Researcher: A tyrosine on a helix, flanked by lysines and glutamates, stands out in this site on Gp48 from Enquatrovirus.

The target sequence is: MNRITEEHIDSIIEGVYYFNMAKAVENEAVLIPEDHLKALSTTTVCALVLSNGFTITGKSACVDPNTFNEELGKKYAYEQAVDKVWELEGYLLKQNLHEKTQSQEMLKGFLQDDNCEGGGCKI

The starting nanobody is: QLQLVESGGGLVQAGGSLRLSCTASGSFARMGWFRQGPGKEREFVAYIYWASGSTYYADSVKGRFTISRDNAKNTLYLQMNSLKSEDTAVYYCAAQGLYAPRFNVWGKGTRVTVSS

Here is the predicted structure of the unmutated complex.
């Protein structure tokens, strides 16, 4: 693979999940200040599960609770999460190409040292 | 229930333009256009992330096609300019539901024929 394609990104996402941050915190904490709970109530988190078991999160927050739209929050959180998948896959591709180049340079060195005939090497 | 209805296909001469529309009923993370030409596999054309409006295009259509949306009408558009005979295909509107990992809802398709 010489570039990241949309087909590849789609192939590695296996699950898409959402939760509200206030609801998640309420499940884990006993005492939460009311103003903290209100601030958390407009934060939507998207969790992606990738085919290799890696998980990625994205989030969105609405500044005004009165205009909070849960559906829109999910859309923005999803987009942030997928952007992170693209960045990670870009890094992985770059690393794989780097390792391929290192293997090719090692092979060139081997061929130059061991496979030269008549005082010249052809590649 | 996410449902998609395409329109705007037809016959056009090479070099001409068409605009496709697709109206969605429901909620989704992305919408896009795919196409299937005679004797070919279905291929990606363009898509748009619905919240941000970020767009992506296949190399074969960059600079000639423009994808856009109207949030108020829940409608996706594809403006196709400088059409070539190679653009002849059935064009499918597609959407990715909020909980789906990829495009999972498809329209019935609208035929575009580009004559020389």
């Amino acid at each position: 693979m010489n570039r990241i394609t949309e087909e590849h990104i789609d192939s590695i996402i296996e699950g898409v999940y959402y939760f509200n941050m206030a609801k998640a915190v309420e499940n884990e904490a006993v005492l939460i200040p009311e103003d903290h709970l209100k601030a958390l109530s407009t934060t939507t988190v998207c969790a992606l599960v990738l085919s290799n078991g890696f998980t990625i999160t994205g989030k969105s927050a609405c500044v005004d609770p009165n205009t909070f739209n849960e559906e829109l929050g999910k859309k923005y959180a999803y987009e942030q999460a997928v952007d992170k998948v693209w960045e990670l896959e870009g890094y992985l591709l770059k690393q794989n190409l780097h390792e391929k180049t290192q293997s090719q340079e090692m092979l060139k060195g081997f061929l130059q040292d061991d496979n030269c005939e008549g005082g010249g090497c052809k590649i | 229930q996410l449902q998609l209805v395409e329109s705007g296909g037809g016959l056009v001469q090479a070099g001409g333009s068409l605009r496709l529309s697709c109206t969605a009923s429901g909620s989704f993370a992305r919408m896009g256009w795919f196409r299937q030409g005679p004797g070919k596999e279905r291929e990606f054309v363009a898509y748009i992330y619905w919240a941000s409006g970020s767009t992506y295009y296949a190399d074969s259509v960059k600079g000639r096609f423009t994808i856009s949306r109207d949030n108020a009408k829940n409608t996706l558009y594809l403006q196709m300019n400088s059409l070539k005979s190679e653009d002849t295909a059935v064009y499918y509107c597609a959407a990715q539901g909020l909980y789906a990992p990829r495009f999972n809802v498809w329209g019935k398709g609208t035929r575009v024929t580009v004559s020389s």

How do they meet?

Modeller: That tyrosine is the target's Tyr78, touched by the binder's Ala29, Tyr49 and Gln96. The site extends across a strand bearing Tyr18 to a helix bearing Glu6 and Asp10. Numbering is sequential along each chain, not by an antibody scheme. All structures, and whether a replacement strengthens, weakens or maintains binding, are computed rather than measured.

Researcher: What comes of valine in place of Leu98, in the binder's third binding loop?

Modeller: That mutant is a far poorer predicted binder. Leu98 rests against the target's Lys75, and its backbone hydrogen-bonds to the target's Tyr18. With valine, no reliable binding arrangement emerges, perhaps because a shorter side chain, branched near the backbone, cannot preserve both contacts.

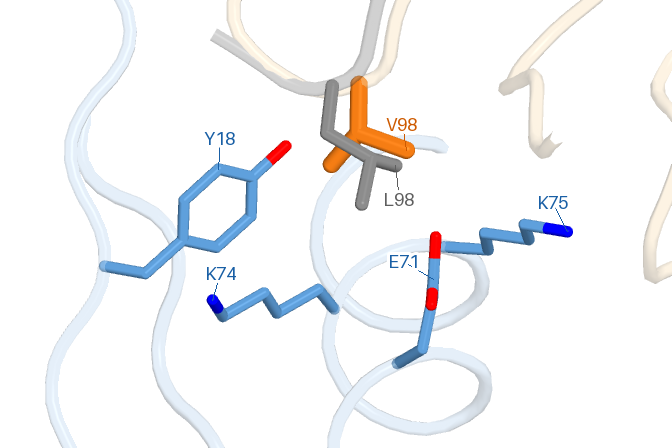
Valine (orange) in place of Leu98 (gray), with target Tyr18, Glu71, Lys74 and Lys75 in blue. In every panel, a dashed line is a polar contact in that particular model; the text follows the consensus of the predictions, so the two can differ.

Researcher: And arginine in place of Trp50, in the second loop?

Modeller: It makes a much poorer predicted binder. Trp50 only grazes the target's Lys75 and Glu79, yet the mutant cannot be placed with confidence. Such light contacts don't explain the loss, though tryptophan may support the loop's shape.

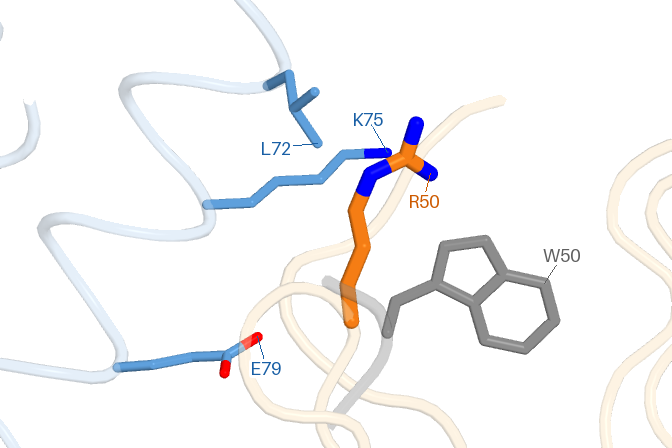
Arginine in place of Trp50, overlaid on the earlier pose, with target Leu72, Lys75 and Glu79.

Researcher: What about leucine in place of Ala29, in the first loop?

Modeller: This is a better predicted binder and becomes the parent sequence, the basis for further replacements. Alanine touches the target's Tyr78, while leucine also reaches its Lys75, probably filling space between the ring and the lysine's hydrocarbon stem. Elsewhere, the binder's Tyr56 gains contact with the target's Glu6.

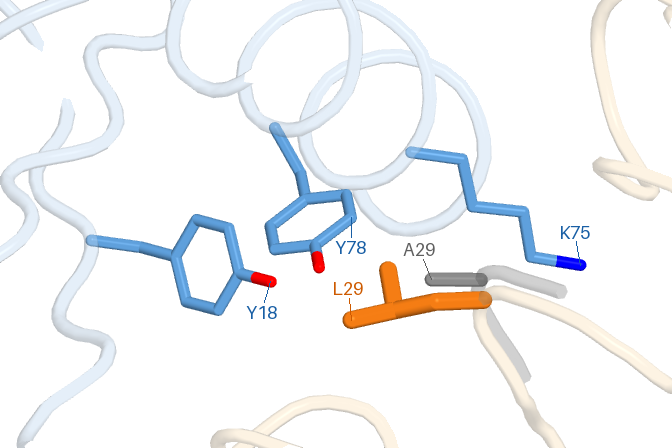
Leucine in place of Ala29, with target Tyr18, Lys75 and Tyr78.

Researcher: How does serine in place of Tyr99 fare, in the third loop?

Modeller: It is a comparable predicted binder, so the parent sequence stays. Tyrosine lies against the target's Tyr18 and hydrogen-bonds to its Lys74, whereas serine merely brushes its Val16 and Tyr18. Those tyrosine contacts appear dispensable.

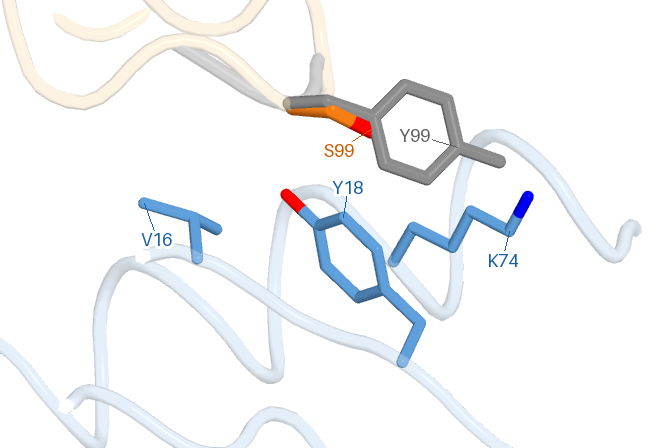
Serine in place of Tyr99, with target Val16, Tyr18 and Lys74.

Researcher: And isoleucine in place of Met31?

Modeller: As a predicted binder, it is about level with the parent sequence and is not kept. Neither hydrophobic side chain makes lasting contact with the target.

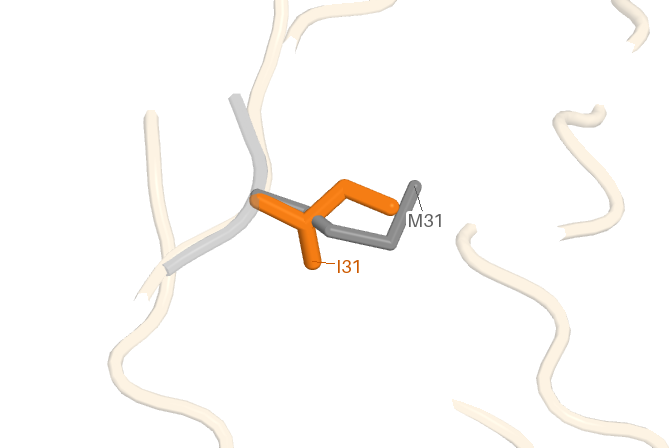
Isoleucine in place of Met31, with no target residue close enough to draw.

Researcher: What does tryptophan in place of Arg30 do?

Modeller: The result is a far poorer predicted binder. Arg30 forms a salt bridge with the target's Asp10, and the mutant has no dependable placement. A bulky, neutral ring cannot supply that charge pairing, which may be why.

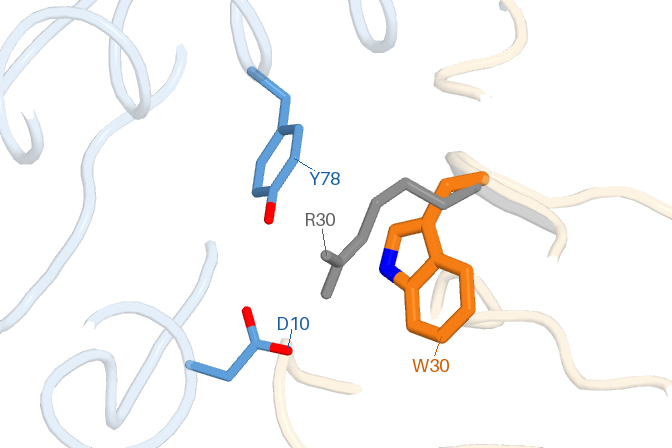
Tryptophan in place of Arg30, overlaid on the earlier pose, with target Asp10 and Tyr78.

Researcher: Back in the second loop, what about phenylalanine in place of Ala51?

Modeller: That is a poorer predicted binder. Both residues sit against the target's Lys75 and Tyr76, but the backbone hydrogen bond moves from the target's Tyr76 to its Glu79. The ring may nudge the loop along the helix without gaining new packing partners.

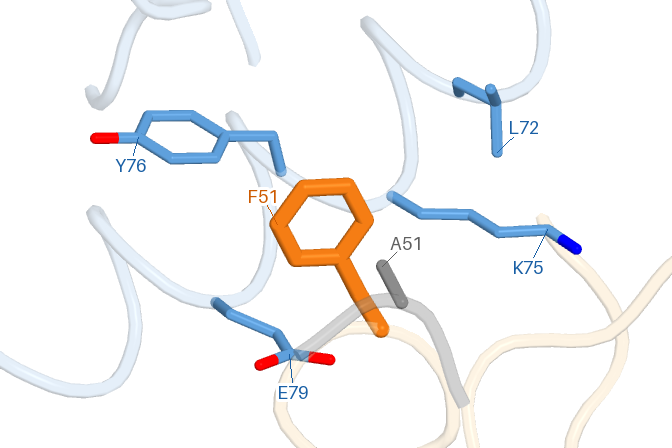
Phenylalanine in place of Ala51, with target Leu72, Lys75, Tyr76 and Glu79.

Researcher: And histidine in place of Ala51?

Modeller: Histidine also gives a poorer predicted binder. The backbone bond shifts in the same way, and packing against the target's Lys75 and Tyr76 disappears. Together, the two mutants suggest little room for a ring.

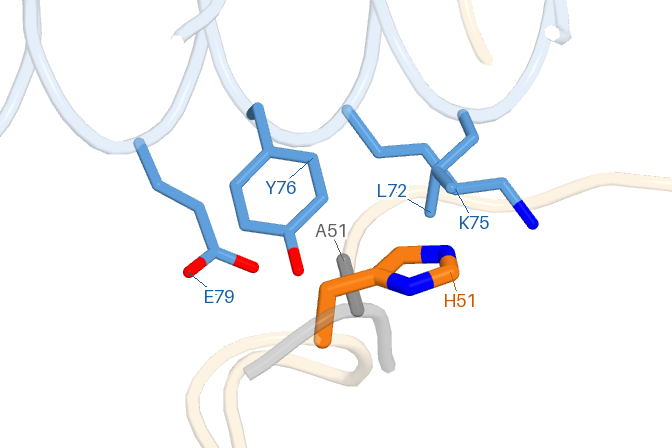
Histidine in place of Ala51, with target Leu72, Lys75, Tyr76 and Glu79.

Researcher: What happens with glutamate in place of Pro101, in the third loop?

Modeller: The nanobody becomes a poorer predicted binder. Proline touches the target's Ile13 and Glu14, and glutamate adds its Gly15 and Val16. However, the binder's Ser52 loses its backbone bond to target Glu79, and the binder's Tyr56 leaves target Glu6. Losing proline's rigidity, or bringing two acids together, may unsettle the wider fit.

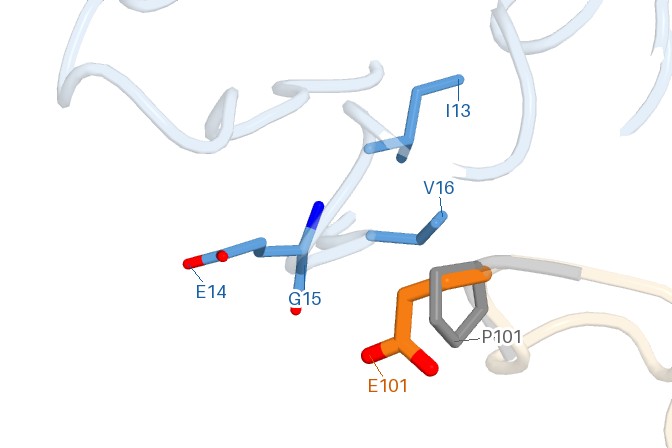
Glutamate in place of Pro101, with target Ile13, Glu14, Gly15 and Val16.

Researcher: How about serine in place of Tyr49, at the start of the second loop?

Modeller: It is a much poorer predicted binder. Tyrosine leans on the target's Tyr78 and Glu79, while serine scarcely reaches that glutamate. The broad ring probably covers the helix in a way a small side chain cannot.

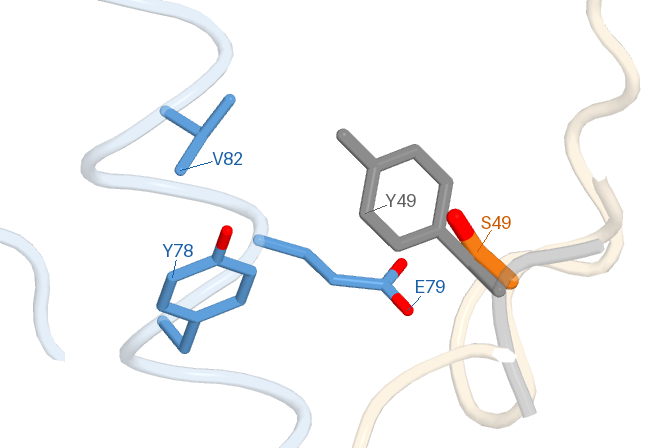
Serine in place of Tyr49, with target Tyr78, Glu79 and Val82.

Researcher: And tyrosine in place of Leu29?

Modeller: A far poorer predicted binder results. Leucine fits against the target's Lys75 and Tyr78, but tyrosine yields no convincing complex. Its rigid ring may be the wrong shape for that space.

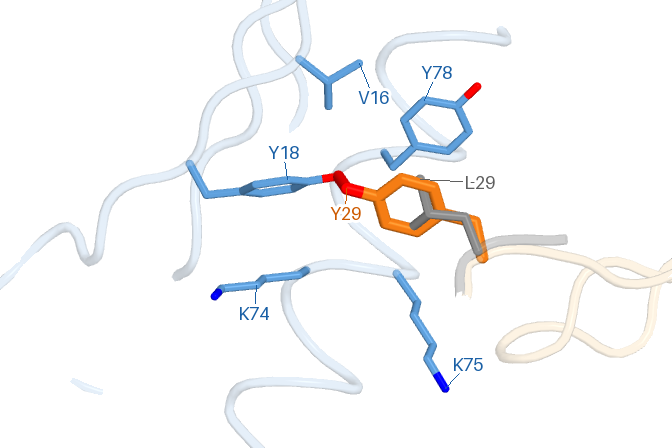
Tyrosine in place of Leu29, with target Val16, Tyr18, Lys74, Lys75 and Tyr78.

Researcher: What of phenylalanine in place of Tyr56, just past the second loop?

Modeller: It is neither a better nor a poorer predicted binder, and tyrosine stays. Without the hydroxyl, steady contact with the target's Glu6 goes, which suggests that this contact contributes little.

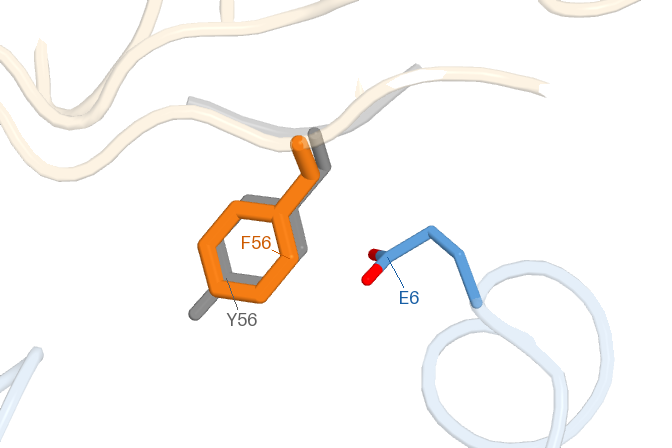
Phenylalanine in place of Tyr56, with target Glu6.

Researcher: And histidine in place of Leu29?

Modeller: This mutant is a far poorer predicted binder. Leucine's packing against the target's Lys75 and Tyr78 gives way to an uncertain placement. A flat, polar ring seems a poor substitute for a branched hydrocarbon.

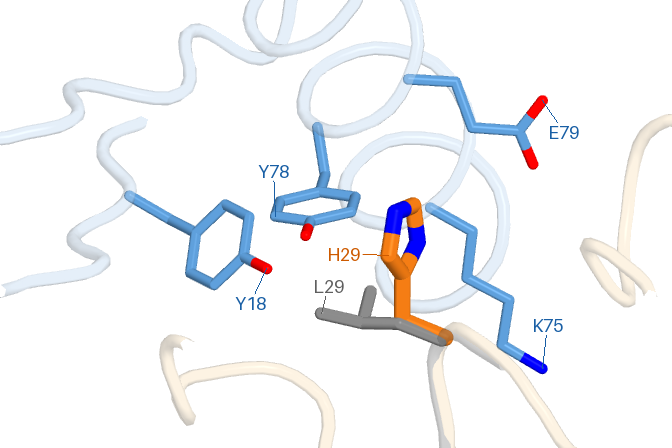
Histidine in place of Leu29, overlaid on the earlier pose, with target Tyr18, Lys75, Tyr78 and Glu79.

Researcher: What follows from proline in place of Ala51?

Modeller: Proline makes a much poorer predicted binder, with no trustworthy docking arrangement. Alanine's backbone hydrogen-bonds to the target's Tyr76. Proline restricts the backbone and lacks an amide hydrogen, so it may distort this closely fitted loop.

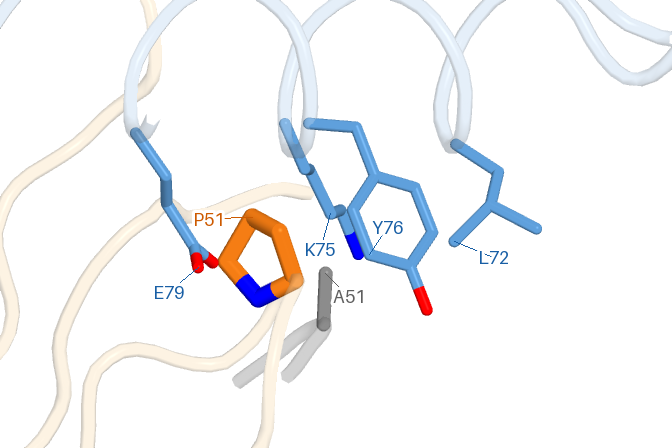
Proline in place of Ala51, overlaid on the earlier pose, with target Leu72, Lys75, Tyr76 and Glu79.

Researcher: And arginine in place of Tyr56?

Modeller: That gives a better predicted binder, which becomes the parent sequence. Arginine keeps the contact with the target's Glu6 and also reaches its Trp86. A long, positive side chain plausibly suits an acid and an aromatic ring, although no salt bridge is modelled.

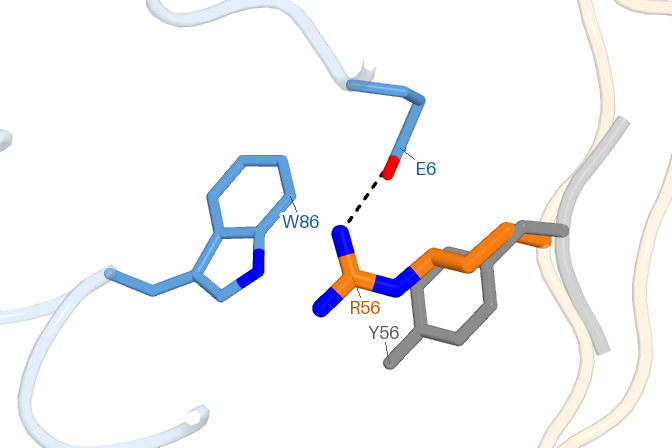
Arginine in place of Tyr56, with target Glu6 and Trp86.

Researcher: How does lysine in place of Tyr49 fare?

Modeller: It is a far poorer predicted binder. Lysine still touches the target's Glu79 and forms a salt bridge with its Asp83, while the binder's Ala51 gains a backbone bond to that glutamate. But contact with the target's Tyr78 is lost, as with serine, so ring packing seems to outweigh the new polar bonds.

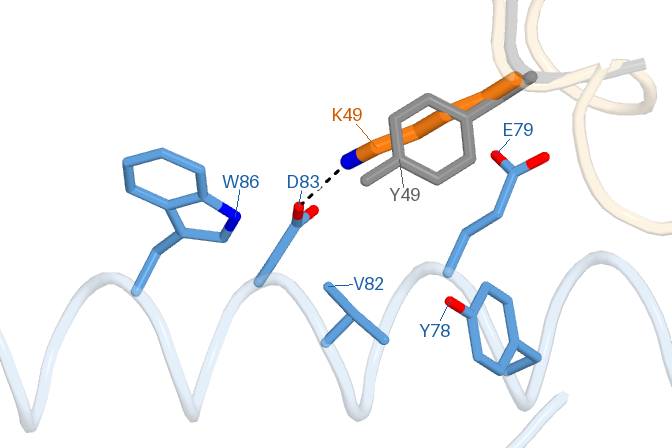
Lysine in place of Tyr49, with target Tyr78, Glu79, Val82, Asp83 and Trp86.

Researcher: With Arg56 now in the binder, what about histidine in place of Leu29?

Modeller: Again it is a much poorer predicted binder, with no credible placement. Arg56 apparently cannot make up for losing leucine's fit against the target's Lys75 and Tyr78.

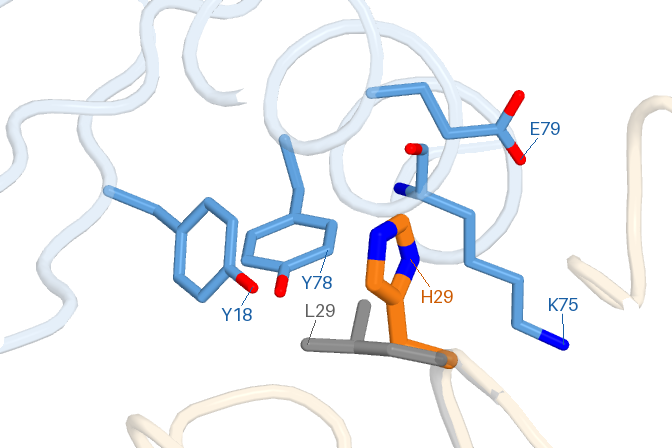
Histidine in place of Leu29, overlaid on the earlier pose, with target Tyr18, Lys75, Tyr78 and Glu79.

Researcher: And lysine in place of Arg102, in the third loop?

Modeller: The mutant is a similar predicted binder, and arginine stays. Both touch the target's Asp10, but lysine lacks arginine's hydrogen bonds to the target backbone at Asp10 and Ile13. Those bonds seem to add little.

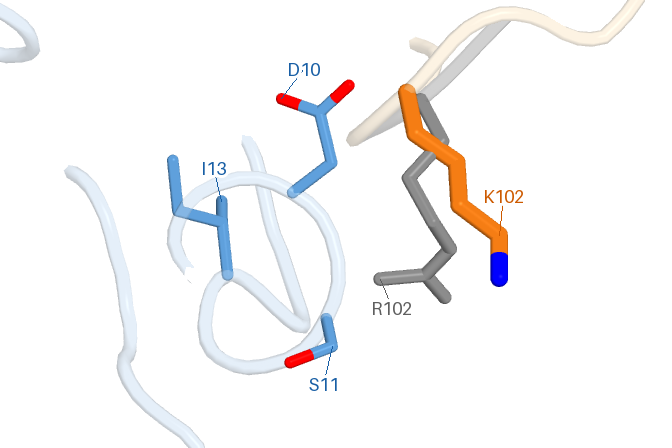
Lysine in place of Arg102, with target Asp10, Ser11 and Ile13.

Researcher: Which design comes out best overall?

Modeller: The one with leucine in place of Ala29 and arginine in place of Tyr56. It is a far better predicted binder than the starting nanobody, with a confidently modelled interface.

Its sequence is: QLQLVESGGGLVQAGGSLRLSCTASGSFLRMGWFRQGPGKEREFVAYIYWASGSTRYADSVKGRFTISRDNAKNTLYLQMNSLKSEDTAVYYCAAQGLYAPRFNVWGKGTRVTVSS

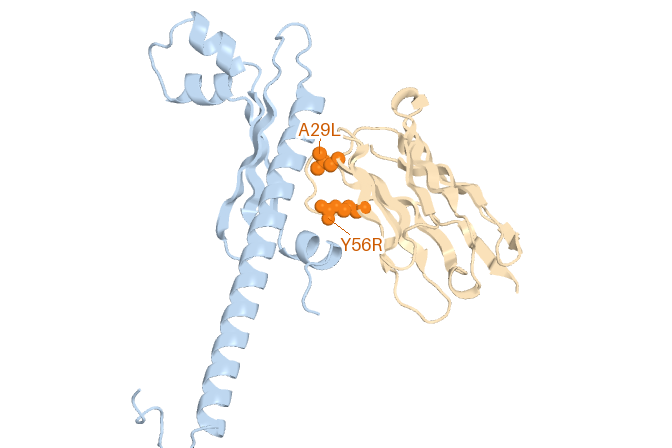
The final complex, with the target pale blue, the binder pale orange and the replaced side chains as orange spheres.

Researcher: So what does this target want from a binder?

Modeller: The predictions favor close packing on the target helix around Lys75, Tyr78 and Glu79. In the binder, that means a branched hydrocarbon like Leu29, an aromatic ring at Tyr49 and a small residue at Ala51. They also favor long, positive side chains: Arg30 facing the target's Asp10, and Arg56 beside its Glu6 and Trp86. The binder's Trp50, Leu98 and Pro101 look worth keeping, though each, like Arg30, is compared with only one alternative.

The binder tolerates isoleucine at 31, serine at 99 and lysine at 102. The predictions argue against aromatic rings at 29 or 51, proline at 51, an acid at 101, and trading the ring at 49 for a salt bridge.